The target is an MmcQ/YjbR family DNA-binding protein.

Target sequence: MDNWREVRETLREFALRLPESYEDHPWGDTVVKVNKKIFLFLGVDEPTEKWSPSVGVKLPESNGHALAVEGVKPSGYGLGRAGWVSIPLMGAGALPETEMLLDWVEESYRAVAPKRLVARLDAPSQNGLDAPSQNGDETARTGGQSL

Starting minibinder: NESGGELATKAEIDEFLSLVKKLREKGDEESRDFIKFLALMPGLSERVKNGKVSRSEARRHIAEMRRLAAKNQ

Co-folded model of the target and the binder:
Amino acid sequence: MDNWREVRETLREFALRLPESYEDHPWGDTVVKVNKKIFLFLGVDEPTEKWSPSVGVKLPESNGHALAVEGVKPSGYGLGRAGWVSIPLMGAGALPETEMLLDWVEESYRAVAPKRLVARLDAPSQNGLDAPSQNGDETARTGGQSL
Amino acid sequence: NESGGELATKAEIDEFLSLVKKLREKGDEESRDFIKFLALMPGLSERVKNGKVSRSEARRHIAEMRRLAAKNQ
């Protein structure tokens, strides 16, 4: 019973619902992209005993908060200076709550995606995530409350 | 046939891809971070597949992958 697989699949499904996102497999790893740029690393679909399940996201706003979570590390090779963190999905520490991970995936998308697509997430129209069905009102400014 | 002059040779491309496979199989955190780094290089996967990667870029990554592959068996 692999909780990390369920969390990973939840993150993948959420990421693929973001505007114009698509999955790709550069060098054999699974990633999610928007406009040819990666915003989510998911690793490999079939890990080995040597692979510790983790995901990668770019967090210009939440980087310090994420790094305070046990096991979260800046990504190597200078990627951490660009805001990339590696988040373990398995290990001795508590897995971050899925809702927090989803917020971080959206933050990564917002950091990477073209501004026109980010604006669609902030619009009150039907972006497919949390847009009110029609009668716009005070919620027009909530800006993509993700689920 | 194209005069690039700085394009990686077939042998270098073959070694590049072989090293990527070795690092994926090794699976340690540093190797996986390098693969993420390669994935973030704009257009690199396509340039390697098409033989259009420069020799200097290919050799730089090959050198690092050799070091990672040899590290702590």

All structures and binding effects described here were computed, and none were measured.

## Variant 1: E64V

The starting design served as the first template. Its E64, in helix 4, lay against the target's Y77 and hydrogen-bonded to it. With valine there, predicted affinity was lower. V64 made no consistent target contact, probably because it is shorter and has no side-chain group that can hydrogen-bond.

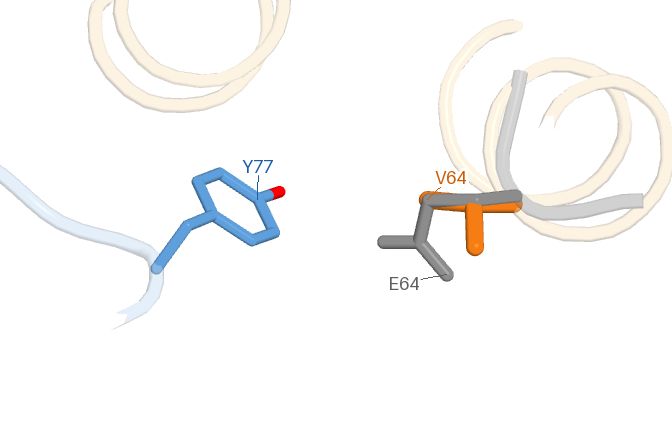
E64V beside the target's Y77, with the old side chain gray, the new one orange and target residues blue. Each close-up shows one of several predicted models, with close polar atoms joined by dashes; only those that persist from model to model count as bonds in the text.

## Variant 2: V20E

Binder V20, in helix 1, rested against the target's W27. Glutamate in its place lowered predicted affinity. E20 still reached W27, while the binder's R24 lost its packing against target G28. A carboxylate is likely a poor neighbor for a largely nonpolar tryptophan ring.

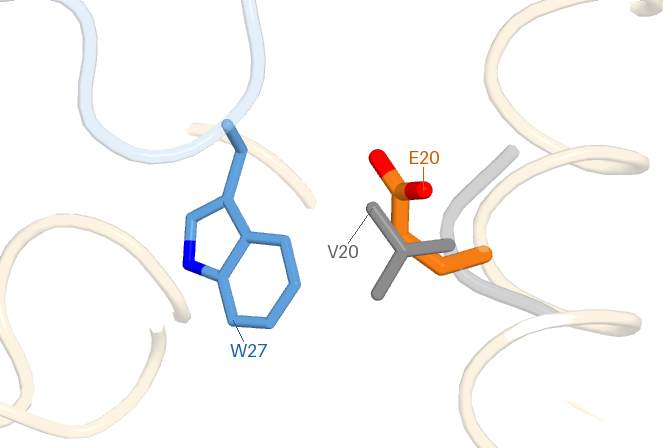
V20E and the target's W27.

## Variant 3: R32E

This substitution reversed the charge of binder R32, a helix 2 residue touching the target's W51. Predicted affinity was about the same, and the template was kept. E32 still met W51 but sat near the like-charged target D29, and binder R24 stopped packing against G28. The W51 contact apparently did not require a positive charge.

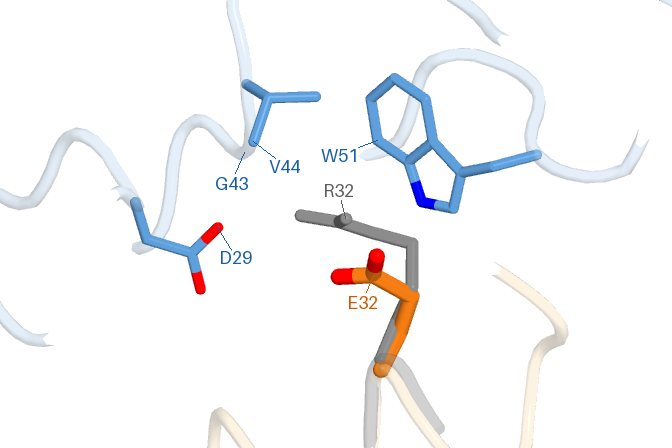
R32E with target residues D29, G43, V44 and W51.

## Variant 4: L68A

In binder helix 4, L68 only grazed the target's Y77. Trimming it to alanine left predicted affinity essentially unchanged. A68 was similarly peripheral. Binder E64 lost both its hydrogen bond and its packing with Y77, so losing those contacts may not fully explain the E64V result.

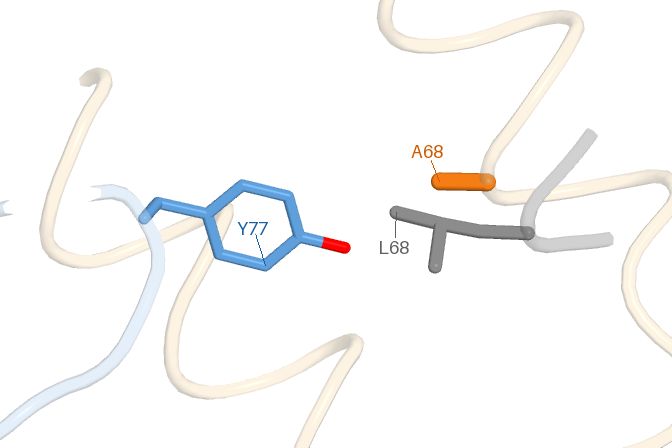
L68A near the target's Y77.

## Variant 5: L38N

Binder L38, in helix 2, leaned on the target's W27 and formed a backbone hydrogen bond with it. Predicted affinity fell with asparagine. N38 had no lasting target contact, and the binder also lost the salt bridge from R24 to target D29 and the contact from E30 to target Y77. A small polar amide probably cannot cover the tryptophan as leucine did.

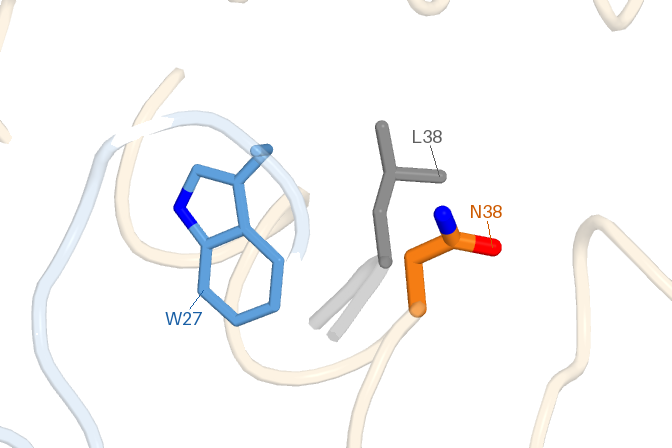
L38N next to the target's W27.

## Variant 6: F34M

F34, also in binder helix 2, sat against the target's Y77. Methionine made no real difference to predicted affinity and was not adopted. M34 kept the contact, suggesting that a flexible nonpolar chain could stand in for the aromatic ring.

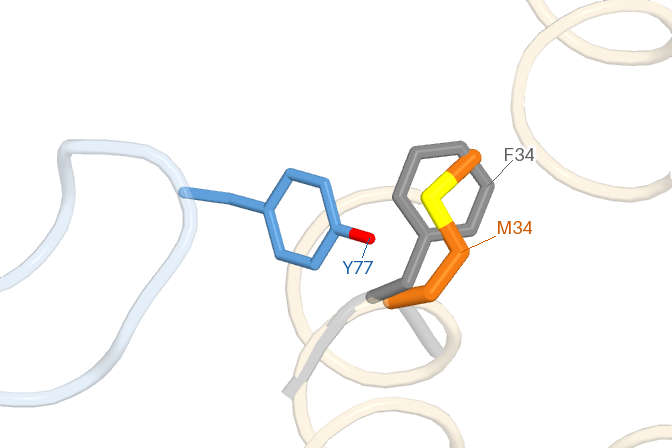
F34M alongside the target's Y77.

## Variant 7: D33N

Binder D33, in helix 2, hydrogen-bonded to the backbone of target G76 and nestled against G76 and Y77. The asparagine variant had much lower predicted affinity. N33 only brushed Y77, and the binder shifted on the target. Although the two side chains are nearly the same size, a charged carboxylate is the stronger acceptor for a backbone NH, and that bond may have fixed the binder's position.

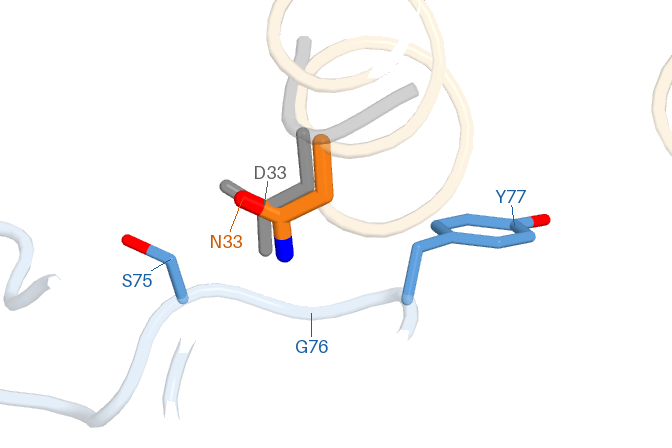
D33N with the target's S75, G76 and Y77.

## Variant 8: S45N

From binder helix 3, S45 touched the target's W27. Predicted affinity held steady with asparagine, so serine stayed. N45 maintained the contact, although the salt bridge between binder R24 and target D29 disappeared. The site seemed to have room for a somewhat larger polar residue.

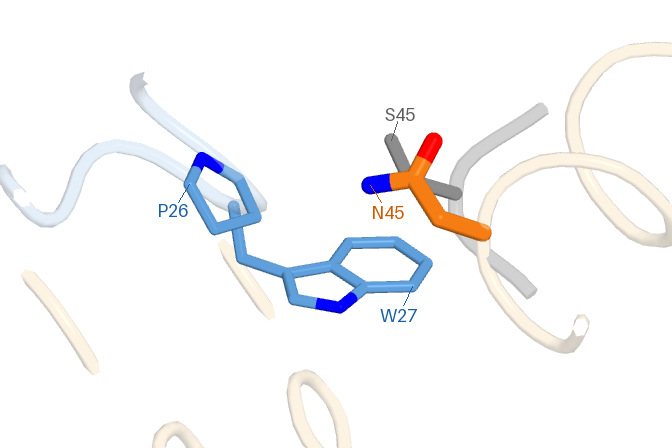
S45N beside target residues P26 and W27.

## Variant 9: L44V

The neighboring binder residue, L44, also lay against the target's W27. Shortening it to valine gave lower predicted affinity. V44 no longer held any target contact. Since both residues are nonpolar, the likely problem was reach, though valine is also less comfortable in a helix.

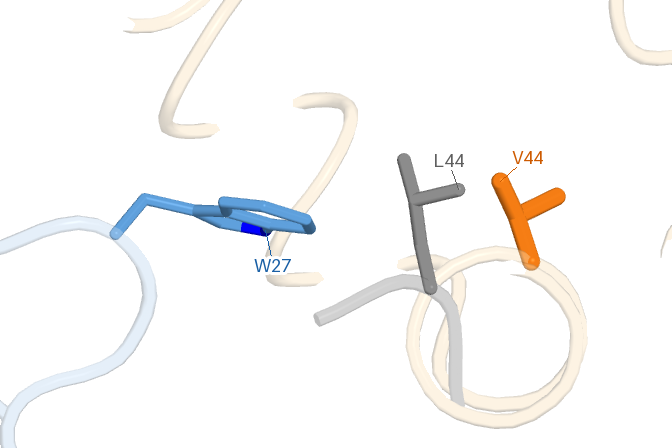
L44V and the target's W27.

## Variant 10: L38H

Here histidine replaced binder L38, with its packing and backbone hydrogen bond to target W27. Predicted affinity dropped sharply. H38 still touched W27, but the hydrogen bond was gone. Elsewhere, binder S45 gained contact with target P26, and binder E64 let go of Y77. Together with L38N, this suggests that polar side chains suit the site poorly, though the contacts do not explain why histidine cost so much.

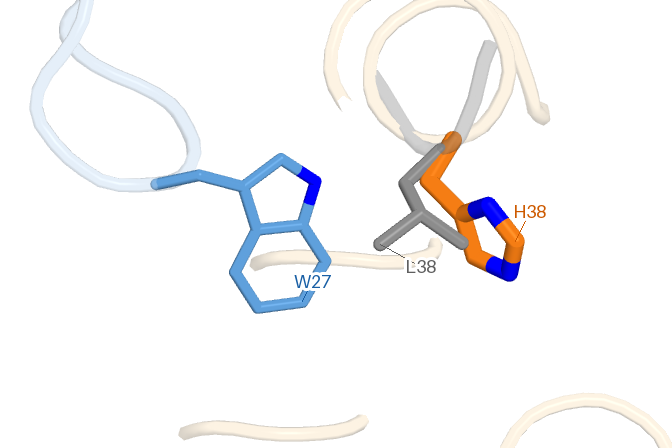
L38H against the target's W27.

## Variant 11: V20F

Binder V20, which bordered the target's W27, became phenylalanine. The result was lower predicted affinity. F20 retained the W27 contact, and, as with V20E, binder R24 came away from target G28. Both replacements are larger than valine, so crowding could account for both results.

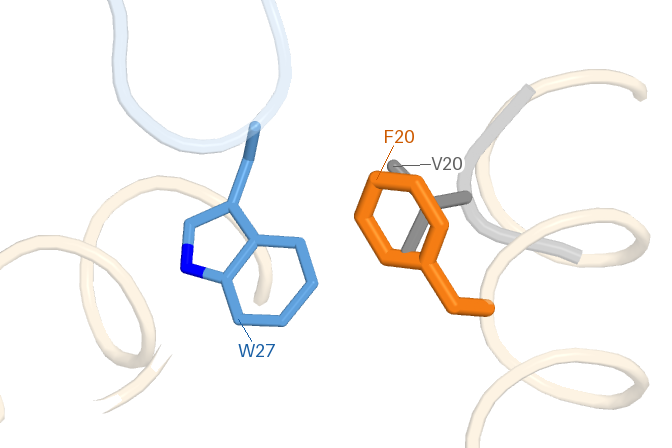
V20F next to the target's W27.

## Variant 12: L40M

L40, in binder helix 2, sat in a hydrophobic patch formed by the target's I38, F41, L79 and W84. With methionine, predicted affinity was comparable, and the template kept leucine. M40 reached the same residues, while binder D33 lost its packing against target G76. Similar size and nonpolar character probably made methionine an adequate match.

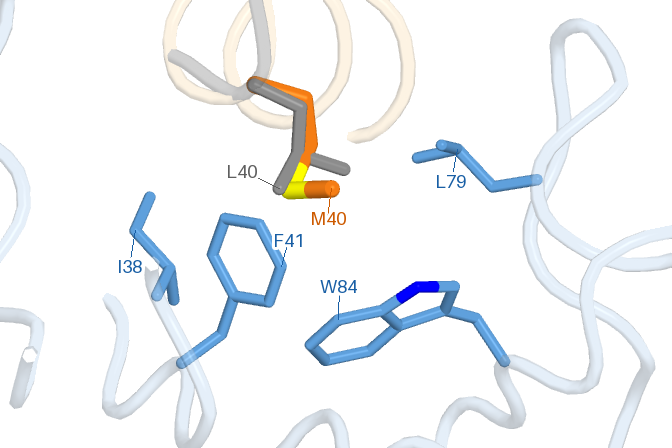
L40M among the target's I38, F41, L79 and W84.

## Variant 13: E29P

Near the start of binder helix 2, E29 formed a salt bridge with the target's K73. Proline raised predicted affinity, and this variant became the template. P29 had no persistent target contact, so the contacts do not explain the gain. Proline often fits the first turn of a helix and may have steadied this one, while an exposed salt bridge can be worth little.

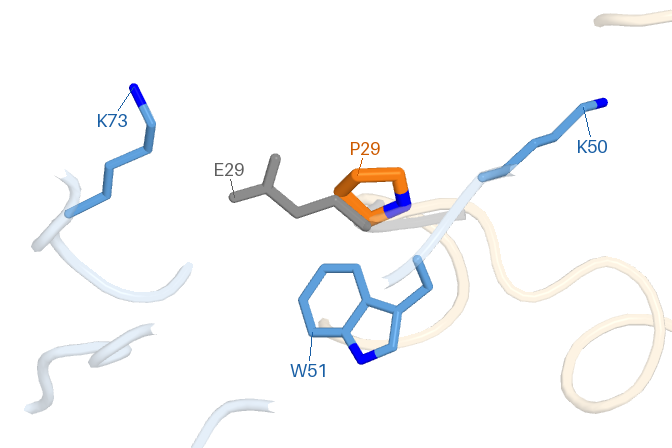
E29P with target residues K50, W51 and K73.

## Variant 14: R24E

Binder R24, in helix 1, hydrogen-bonded to the backbone of target W27 and G28, lay against G28 and formed a salt bridge with D29. Predicted affinity was lower with glutamate than for the E29P template. E24 made only glancing contact with W27 and G28. It cannot donate hydrogen bonds to backbone carbonyls or pair with an aspartate, which likely explains the loss.

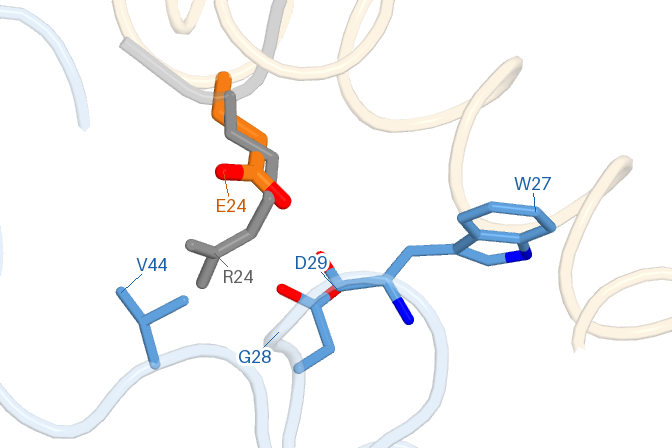
R24E near the target's W27, G28, D29 and V44.

## Variant 15: S45R

Arginine was next placed at binder S45, which touched the target's W27. Predicted affinity was higher, and S45R joined E29P in the template. R45 formed a salt bridge with target D24 and stretched across P26 and W27, albeit near the positive K33. Binder R24 lost its G28 hydrogen bond and D29 salt bridge, and binder L38 its backbone bond to W27. Arginine's reach and charge, which asparagine lacked, apparently outweighed these costs.

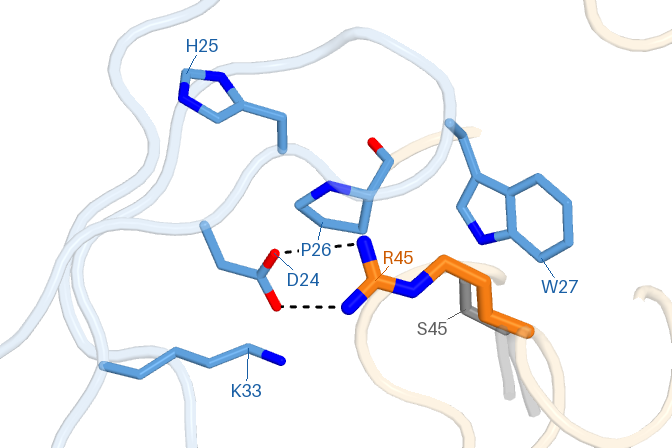
S45R with the target's D24, H25, P26, W27 and K33.

## Variant 16: F37K

In binder helix 2, F37 contacted the target's Y77 and L79. Lysine left predicted affinity close to that of the new template and was not carried forward. K37 kept Y77 but not L79, and binder D33 lost its packing with Y77. Meanwhile, binder K36 gained a hydrogen bond to target S86, and binder L38 recovered its bond to W27. These changes may have balanced out.

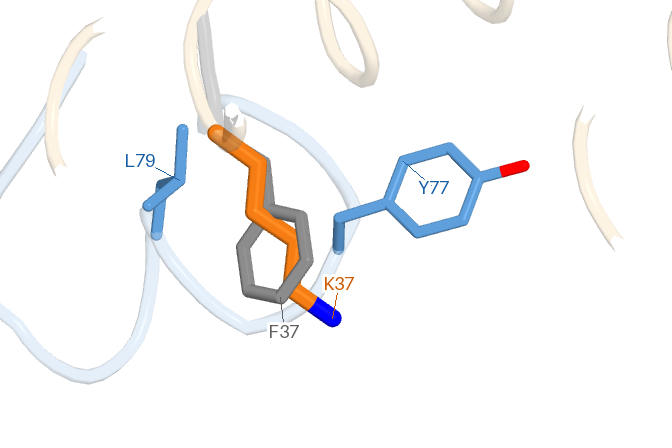
F37K beside the target's Y77 and L79.

## Variant 17: E30D

In the template, E30 of binder helix 2 touched the target's Y77 and hydrogen-bonded to it. Predicted affinity scarcely moved with aspartate, so glutamate remained. The shorter D30 hardly reached Y77, while binder L38 regained its backbone bond to target W27. Either that compensated or the E30 contact contributed little.

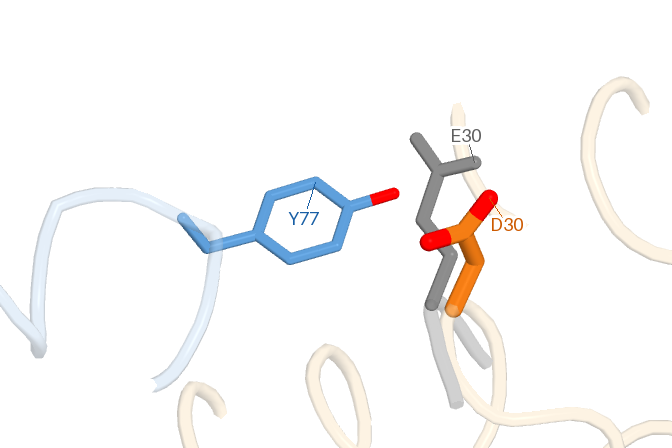
E30D and the target's Y77.

## Variant 18: L40N

Asparagine replaced binder L40 in the patch made by target I38, F41, L79 and W84. This substitution reduced predicted affinity. N40 touched only F41 and L79, and binder F37 lost contact with L79. Unlike methionine, asparagine was probably too short and polar to fill the patch.

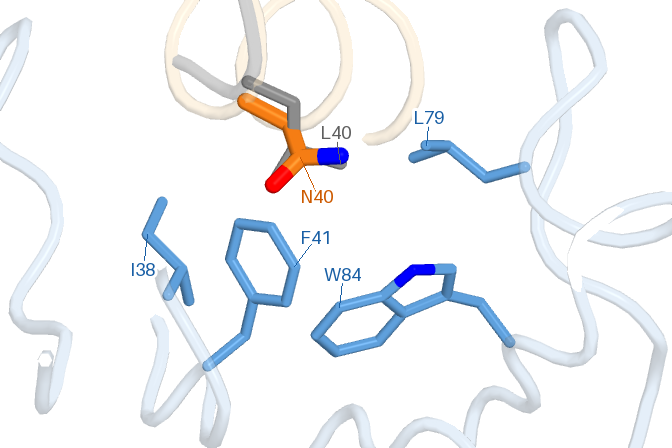
L40N with target residues I38, F41, L79 and W84.

## Variant 19: F34I

Binder F34, lying against the target's Y77, was changed to isoleucine. Predicted affinity came out lower. I34 still met Y77, and binder R24, K36 and L38 even gained hydrogen bonds to target G28, S86 and W27, respectively, so the contacts offer no explanation. Isoleucine's branching near the backbone may fit less well than phenylalanine or methionine.

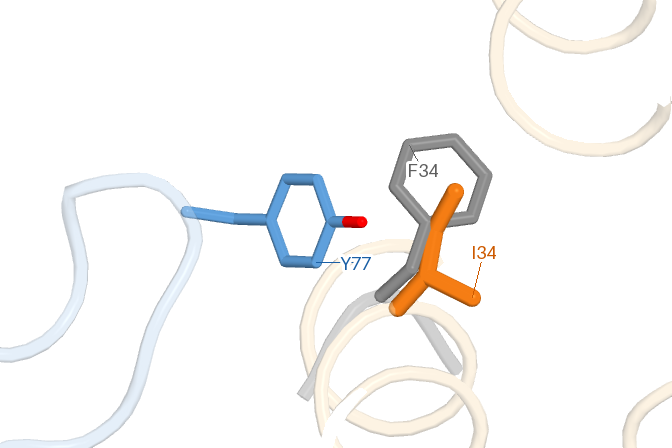
F34I against the target's Y77.

## The final design

The best design was variant 15, carrying E29P and S45R. Its predicted affinity was much higher than that of the starting design, and its interface was modelled with confidence.

Final sequence: NESGGELATKAEIDEFLSLVKKLREKGDPESRDFIKFLALMPGLRERVKNGKVSRSEARRHIAEMRRLAAKNQ

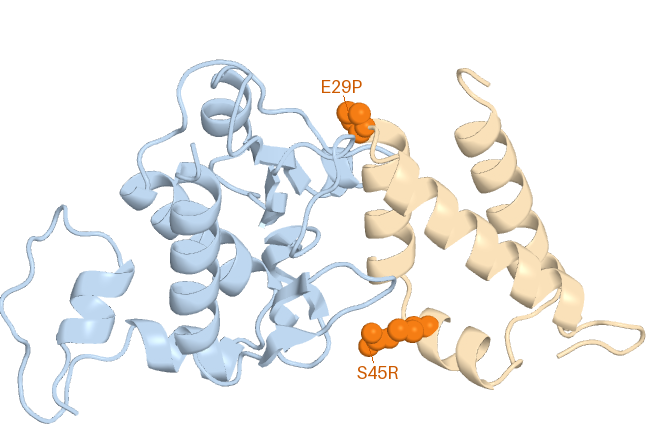
The final complex, with the target pale blue, the binder pale orange and the side chains that differ from the start as orange spheres.

## What this target wants

The predictions favor a close-fitting, mostly nonpolar cradle for the target's W27, supplied by binder F16, V20, L38, L44 and V48. Position 20 preferred compact valine to larger residues, 38 preferred leucine to polar ones, and 44 needed leucine's length. F16 and V48 were not varied. The target's I38, F41, L79 and W84 patch called for leucine or methionine at binder position 40.

Among polar contacts, the predictions favor aspartate at binder position 33 for the target's G76 backbone, arginine at 24 for the W27 backbone, and arginine at 45 to reach target D24. Around the target's Y77, they favor phenylalanine or methionine at binder position 34 and glutamate over valine at 64. Proline was preferred at binder position 29, while 30, 32, 37 and 68 tolerated the substitutions tried.

The changes to avoid, according to the predictions, are above all neutralizing binder D33 and putting histidine at 38. They also disfavor other polar residues at 38 or 40, extra bulk at 20, branching near the backbone at 34 or 44, and a negative charge at 24.